# Tuning a nanobody against an MqsR family toxin

A tryptophan on a β-strand is the landmark of this site on the target, a type II toxin-antitoxin system MqsR family toxin from Pseudomonadota. The site also takes in helices and loops bearing nonpolar, polar and charged side chains. The binder is a 116-residue nanobody.

Target sequence: MPVKRRPHHDLARVKAKFATTDTLEATSTAIRNARDLGYSLLDIVAAVQALQHRDFVKSETAHSPPNSKVWHDTYNLAWDERFLYLKFAGETLIDVVLTSFKEVNND

Starting nanobody: QLQLVESGGGLVQAGGSMRLSCAASGSDADDLMGWHRQAPGKQRELVAAIIGEMTLKDDSVKGRFTISRDNTKNTVYLQMNSLKVEDTAVYYCARYDIGTIKRWYWGQGTQVTVSS

The predicted pose of the binder on its target:
Amino acid sequence: MPVKRRPHHDLARVKAKFATTDTLEATSTAIRNARDLGYSLLDIVAAVQALQHRDFVKSETAHSPPNSKVWHDTYNLAWDERFLYLKFAGETLIDVVLTSFKEVNND
Amino acid sequence: QLQLVESGGGLVQAGGSMRLSCAASGSDADDLMGWHRQAPGKQRELVAAIIGEMTLKDDSVKGRFTISRDNTKNTVYLQMNSLKVEDTAVYYCARYDIGTIKRWYWGQGTQVTVSS
Repeated sequence: MPVKRRPHHDLARVKAKFATTDTLEATSTAIRNARDLGYSLLDIVAAVQALQHRDFVKSETAHSPPNSKVWHDTYNLAWDERFLYLKFAGETLIDVVLTSFKEVNND
Repeated sequence: QLQLVESGGGLVQAGGSMRLSCAASGSDADDLMGWHRQAPGKQRELVAAIIGEMTLKDDSVKGRFTISRDNTKNTVYLQMNSLKVEDTAVYYCARYDIGTIKRWYWGQGTQVTVSS
């Protein structure tokens, strides 16, 4: 299974795409998880803009169902006394979506 | 330790304007600085933020509030125009250090009251 140590979706371009609440493309699950932590859409946008390359964890192709064209870029972000797990999934920057916004249970 | 000091709050008539200031010693231009507000009986909400040259603001204040930064004074401003009674809240300045520390810093808050 392909795994990369660099983002598949360029971080600067992802941040440009997700720069406003109007352009934020996130799954209902990600939005609901964020709301459960007390975060609005604006909070999600702010957190995405705070991402840096050192927050990157891994990039890998989709597992369920397997799809070698779809890449998941995972980040961990220390934010508001929490340690967050953010994941962006898609084939290209055109269709990439924030699919995870939740607390990480370990360091 | 970084200190955030808000000023500029007070009482204003609906339709009026007010500018809040937040002095943040030791801030970095790359840090996220923002304004949150908490109205009586409501949860604190992010209203506007600035990181580098990018600004973010809540839909409820678009066209009315403007966030800006003067790095020579280490100060972030929130210009509030066309104020409404529902803007009444305690406004908090916040800073997120995106560098090595990765920590939030909060001010003590300043009351903004908009009378009809």

Every structure and outcome here is computed, and none comes from measurement. Numbering runs sequentially along each chain rather than by an antibody scheme. Each trial mutates the best design so far and is compared with it; CDR1, CDR2 and CDR3 are the nanobody's binding loops.

## Trial 1: Trp104Leu

Problem: Trp104 in CDR3 rests against the target's Trp79 and Asp80. Does leucine here weaken or strengthen the grip?

Solution: It is predicted to weaken it, so tryptophan stays. The variant cannot be placed reliably on the target, but a flat aromatic ring plausibly suits this surface better than a branched chain.

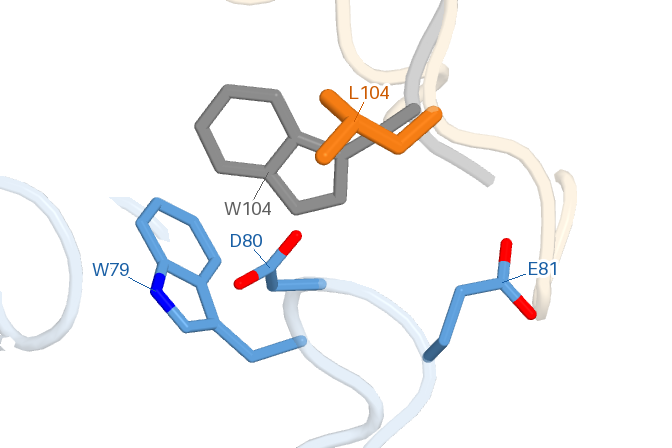
Trp104Leu laid onto the earlier design's pose, with the old side chain gray, the new one orange and target Trp79, Asp80 and Glu81 blue. In every panel, a dashed line is a polar contact in that particular model; the discussion ignores those that don't recur across predictions.

## Trial 2: Lys57Tyr

Problem: Lys57 in CDR2 only grazes the target's Leu42. What is the expected outcome of tyrosine here?

Solution: Predicted binding is about unchanged, and the mutation is not kept. Tyrosine also just brushes Leu42, probably too lightly for the swap to matter.

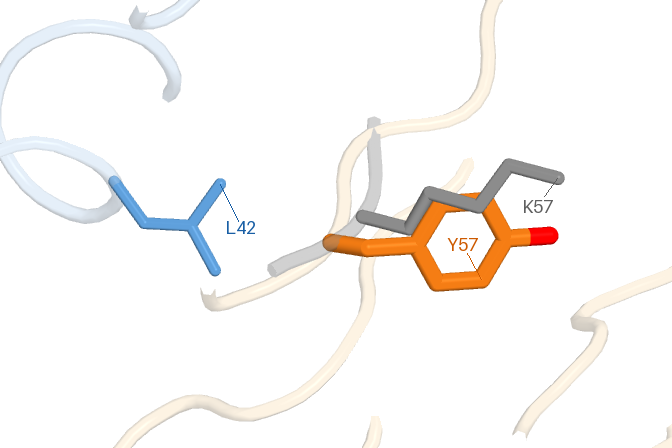
Lys57Tyr beside target Leu42.

## Trial 3: Ile98Ser

Problem: Ile98 in CDR3 lies against target Gln52, and its backbone hydrogen-bonds to target Arg54. Is there any binding penalty from serine?

Solution: Yes, a penalty is predicted, and isoleucine stays. No dependable pose emerges, though small, polar serine would presumably give up nonpolar packing.

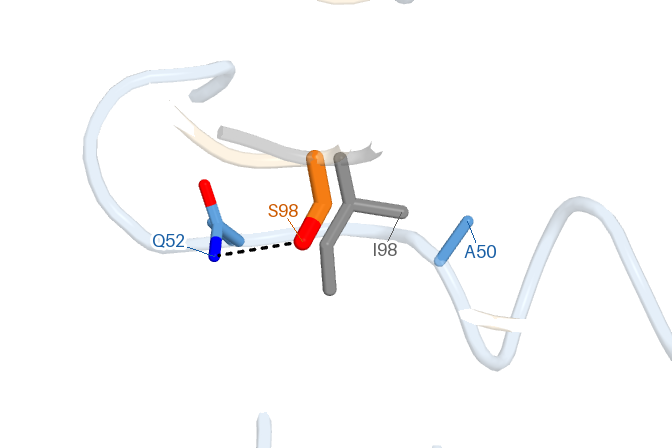
Ile98Ser with target Ala50 and Gln52.

## Trial 4: Ile98Phe/Trp104Met

Problem: In CDR3, Ile98 meets target Gln52 and Arg54, while Trp104 meets target Trp79 and Asp80. How should this pair of mutations compare with the best design so far?

Solution: Binding is expected to be impaired, and neither is kept. The modelled placement is uncertain. Phenylalanine may fit poorly, the ring at 104 may be missed, or both.

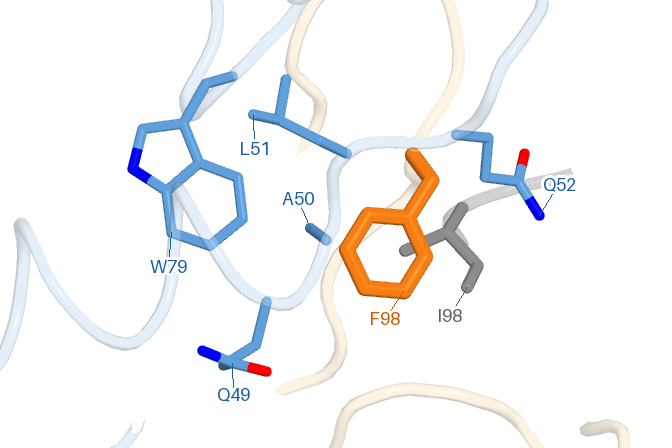
Ile98Phe laid onto the earlier design's pose, near target Gln49, Ala50, Gln52 and Trp79.

## Trial 5: Leu32Phe

Problem: Leu32 in CDR1 sits against Ala46 on a target helix. Does phenylalanine loosen or tighten the grip?

Solution: It loosens the predicted grip, so leucine stays. Without a trustworthy pose, one can only suppose that a rigid ring is too bulky this close to the helix.

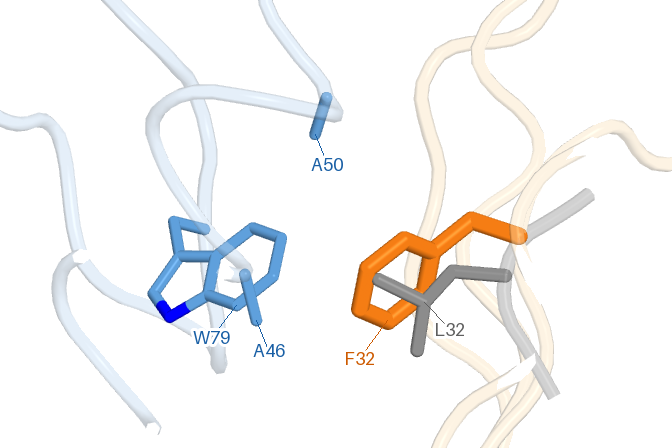
Leu32Phe with target Ala46, Ala50 and Trp79.

## Trial 6: Leu32Tyr

Problem: What outcome is expected when the same Leu32, touching target Ala46, becomes tyrosine?

Solution: Computed binding is diminished, and leucine again stays. The new contacts are unresolved, but two losses with aromatic rings suggest limited room, which an added hydroxyl would not relieve.

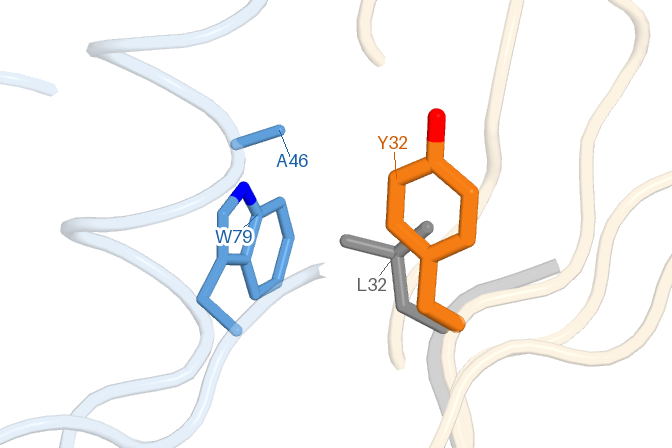
Leu32Tyr laid onto the earlier design's pose, near target Ala46 and Trp79.

## Trial 7: Lys102Arg

Problem: Lys102 in CDR3 forms a salt bridge with target Asp55 and leans on target Ala78 and the like-charged Arg54. Any penalty from arginine?

Solution: None; it is a predicted bonus and is carried forward. Arginine keeps the salt bridge and the Arg54 contact but leaves Ala78. Its broad guanidinium group may pair with the aspartate more favorably than lysine's amine does.

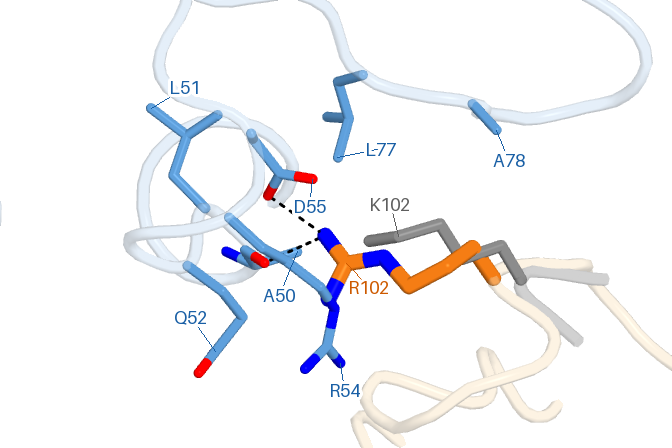
Lys102Arg with target residues including Arg54, Asp55 and Ala78.

## Trial 8: Met54Leu/Ile98Met

Problem: Met54 in CDR2 touches target Ala19 and Gln49, while Ile98 in CDR3 touches target Gln52 and bonds through its backbone to target Arg54. How should this variant compare with the best design so far?

Solution: Predicted binding is greatly improved, and both mutations are kept. Leu54 retains the same partners. Met98 packs against target Ala50 as well as Gln52, and its backbone now bonds to Gln52. Flexible, unbranched methionine may settle more snugly here, although neither mutation is tested alone.

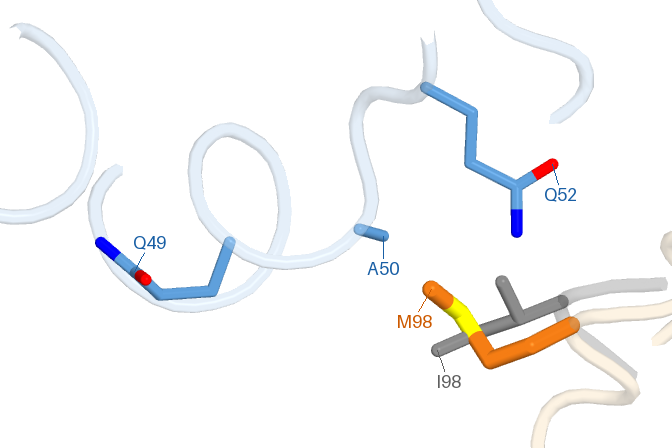
Ile98Met with target Gln49, Ala50 and Gln52.

## Trial 9: Met98Asn/Gly99Trp

Problem: In CDR3, Met98 contacts target Ala50 and Gln52, and the Gly99 backbone bonds to target Arg54. Do these mutations weaken or strengthen the grip?

Solution: They weaken it sharply in the prediction, and both are dropped. No reliable pose is found. Asparagine may sacrifice nonpolar packing, while tryptophan may crowd the loop or restrict a bend that glycine allows.

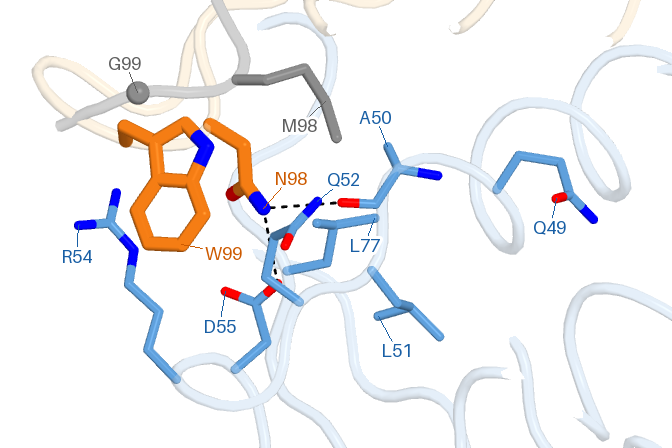
Met98Asn/Gly99Trp with target residues including Ala50, Gln52 and Arg54.

## Trial 10: Tyr96Asn

Problem: Tyr96 in CDR3 lies against target Ala50 and Trp79 and hydrogen-bonds to the backbone of target Ala78. What is the expected outcome of asparagine?

Solution: Modelled binding is diminished, so tyrosine stays. Asparagine keeps only the Trp79 contact, probably being too short to span helix and strand.

Other contacts shift too. Binder Leu32 trades target Ala46 for Trp79, and binder Ile51 and Met98 lose their packing against target Gln49 and Gln52, respectively. Binder Leu56 gains target Leu42, and binder Asp59 bonds to target Thr21, evidently without making up the loss.

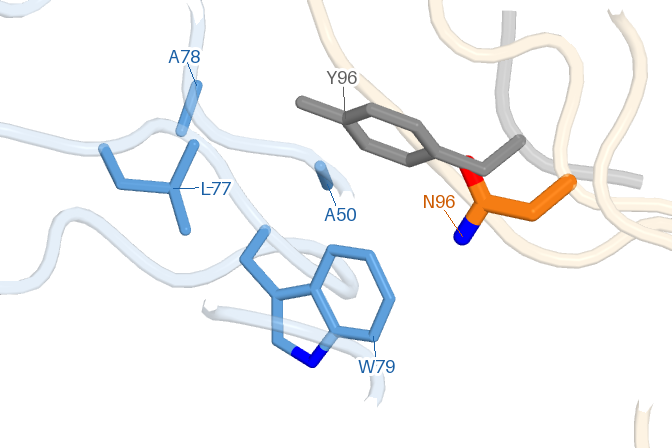
Tyr96Asn with target Ala50, Leu77, Ala78 and Trp79.

## Trial 11: Tyr96Asp/Arg102Ser

Problem: Binder Tyr96 meets target Ala50, Ala78 and Trp79. Binder Arg102 pairs with target Asp55 and now also hydrogen-bonds to target Gln52 and the Ala50 backbone. Any penalty from replacing both?

Solution: Yes, a large predicted one, and neither mutation is kept. The pose is uncertain. Serine cannot form a salt bridge, and aspartate puts a charge where a ring meets nonpolar surface, so either could contribute.

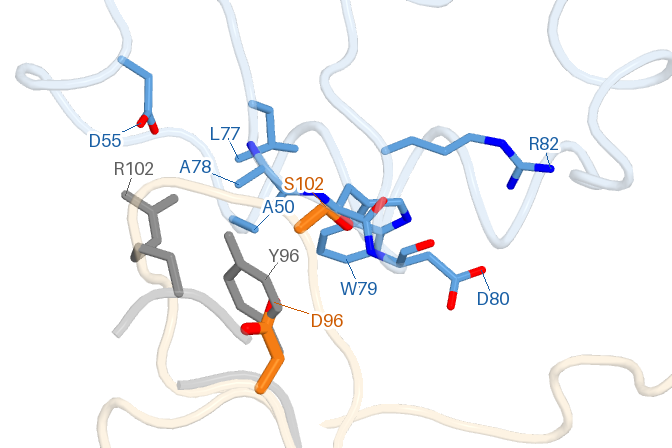
Tyr96Asp/Arg102Ser laid onto the earlier design's pose, near target Ala50, Asp55, Ala78 and Trp79.

## Trial 12: Lys57Tyr/Ile101Ser

Problem: Lys57 in CDR2 skims target Leu42, and Ile101 in CDR3 has no lasting target contact. How should this variant compare with the best design so far?

Solution: Binding is expected to improve, and both mutations are carried forward. Tyr57 brushes target Thr21 and Leu42, Ser101 finds no steady partner, and binder Leu56 gains packing against Leu42. These contacts do not clearly explain the gain. Lys57Tyr alone is neutral in trial 2, which hints at a role for serine, but that comparison uses an earlier design.

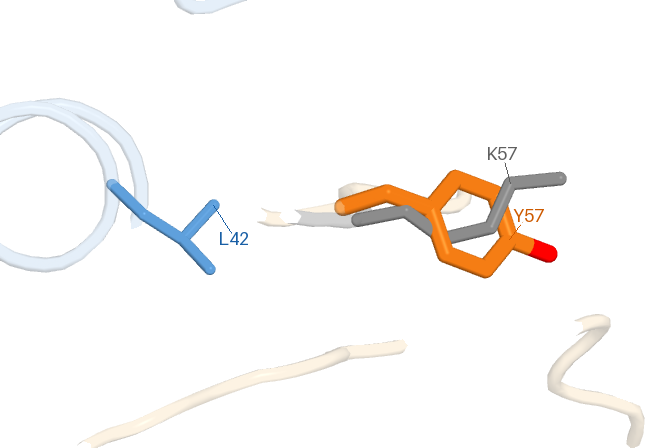
Lys57Tyr next to target Leu42.

## Trial 13: Arg102Trp

Problem: Arg102 in CDR3 sits near target Arg54, pairs with target Asp55 and bonds to the target's Ala50 backbone. Does tryptophan weaken or strengthen the grip?

Solution: It greatly weakens the predicted grip, so arginine stays. The complex cannot be modelled with confidence, but losing the positive charge opposite Asp55 is a likely cause, perhaps compounded by bulk.

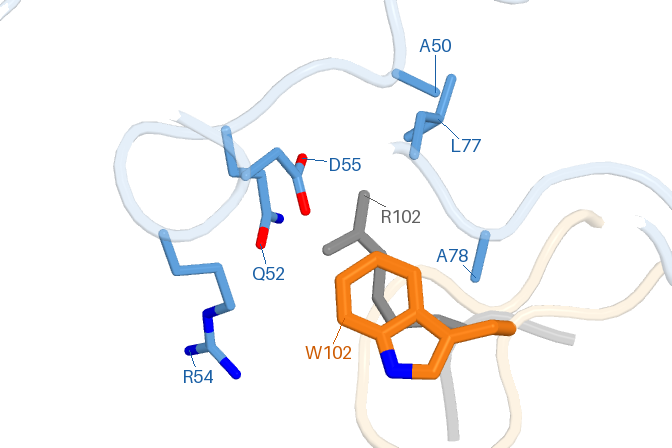
Arg102Trp with target residues including Ala50, Arg54 and Asp55.

## Trial 14: Leu54Arg/Trp104Leu

Problem: Leu54 in CDR2 touches target Ala19 and Gln49, and Trp104 in CDR3 covers target Trp79 and Asp80. What is the expected outcome of mutating both?

Solution: Predicted binding is diminished, and both are dropped. The binder's new Arg54 keeps its partners and adds a hydrogen bond to Gln49, while Leu104 holds only Asp80. Binder Arg102 gains a bond to target Gln52, and binder Leu56 leaves target Leu42. Given trial 1, the lost Trp79 contact is a reasonable suspect; the effect of Leu54Arg itself is unknown.

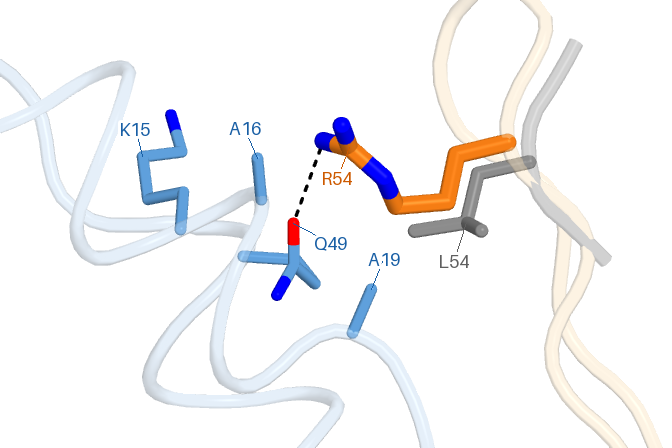
Leu54Arg with target Lys15, Ala16, Ala19 and Gln49.

## Trial 15: Leu56Phe/Tyr57Val

Problem: In CDR2, Leu56 nestles against the target helix at Leu42, Val45 and Ala46, while Tyr57 grazes target Thr21 and Leu42. Any penalty from this pair?

Solution: Yes, a heavy one is predicted, and neither is kept. Phe56 adds target Gln49 to its partners, Val57 just reaches Leu42, and binder Leu32 gains target Trp79. The added contacts do not account for the loss. The ring may strain the fit against the helix, but valine could share the blame.

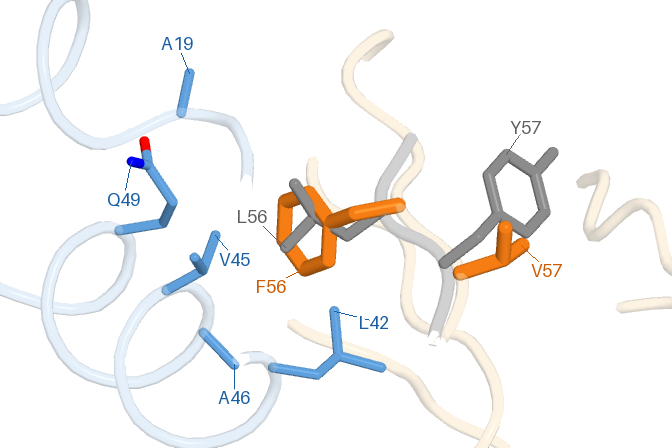
Leu56Phe/Tyr57Val with target Ala19, Leu42, Val45, Ala46 and Gln49.

## Trial 16: Gly99Glu

Problem: Gly99 in CDR3 bonds through its backbone to target Arg54. How should glutamate here compare with the best design so far?

Solution: Binding is expected to be impaired, so glycine stays. Glutamate keeps the backbone bond and adds a hydrogen bond to target Gln52, so the contacts leave the loss unexplained. The loop may need glycine's conformational freedom.

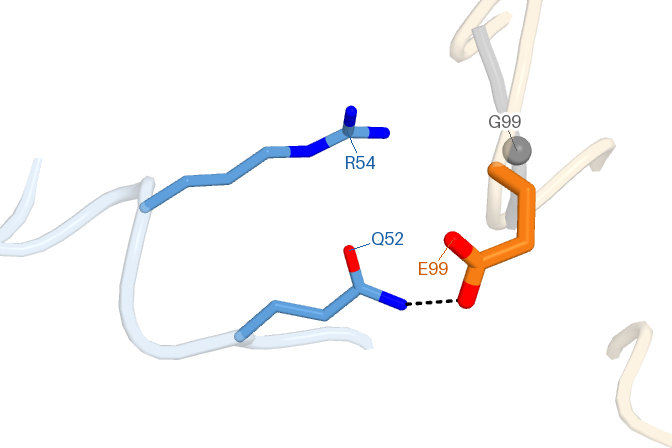
Gly99Glu with target Gln52 and Arg54.

## Trial 17: Trp104Phe

Problem: Trp104 in CDR3 lies against target Trp79 and Asp80. Does phenylalanine weaken or strengthen the grip?

Solution: It strengthens the predicted grip and is kept. Phe104 holds both partners, although binder Leu56 loses target Leu42. The smaller ring may preserve aromatic packing while fitting more easily.

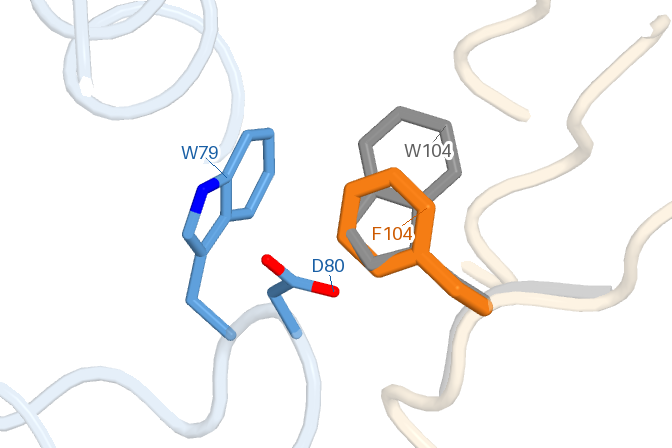
Trp104Phe with target Trp79 and Asp80.

## The resulting design

The best design overall carries Met54Leu/Lys57Tyr/Ile98Met/Ile101Ser/Lys102Arg/Trp104Phe. It is predicted to bind far better than the start, and its interface is modelled with confidence.

Final sequence: QLQLVESGGGLVQAGGSMRLSCAASGSDADDLMGWHRQAPGKQRELVAAIIGELTLYDDSVKGRFTISRDNTKNTVYLQMNSLKVEDTAVYYCARYDMGTSRRFYWGQGTQVTVSS

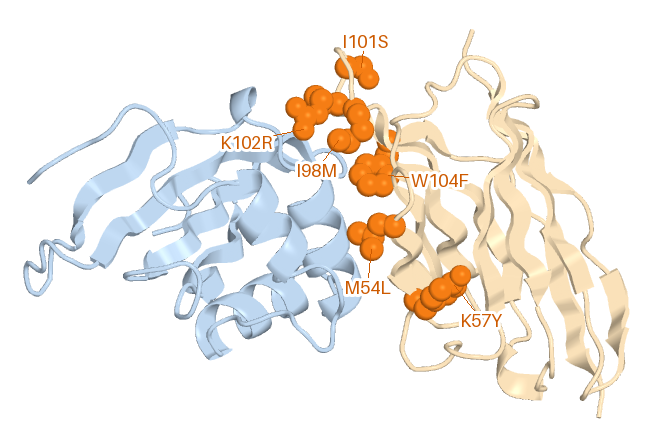
The whole final complex, with the target pale blue, the binder pale orange and side chains that differ from the start as orange spheres.

## What this target wants from a binder

In CDR3, the predictions favor aromatic rings against target Trp79: tyrosine at 96, which also bonds to the target's Ala78 backbone, and phenylalanine at 104. They favor a positive charge at 102, preferably arginine, opposite target Asp55, and glycine at 99. Methionine at 98, against target Ala50 and Gln52, is favored together with leucine at CDR2 position 54.

Along the target helix bearing Val45 and Ala46, the predictions prefer leucines at binder positions 32 and 56. Binder Leu46 and Ile51 add packing, and framework Lys62 forms a salt bridge with target Asp22, though these positions are untested.

The predictions argue against aromatic rings at 32, short polar residues at 96 or 98, replacing Gly99, removing the charge at 102 and losing the ring at 104. Phenylalanine at 56 or 98 is also suspect, though seen only in paired mutations. Overall they favor side chains that fit closely, since extra contacts alone do not ensure stronger predicted binding.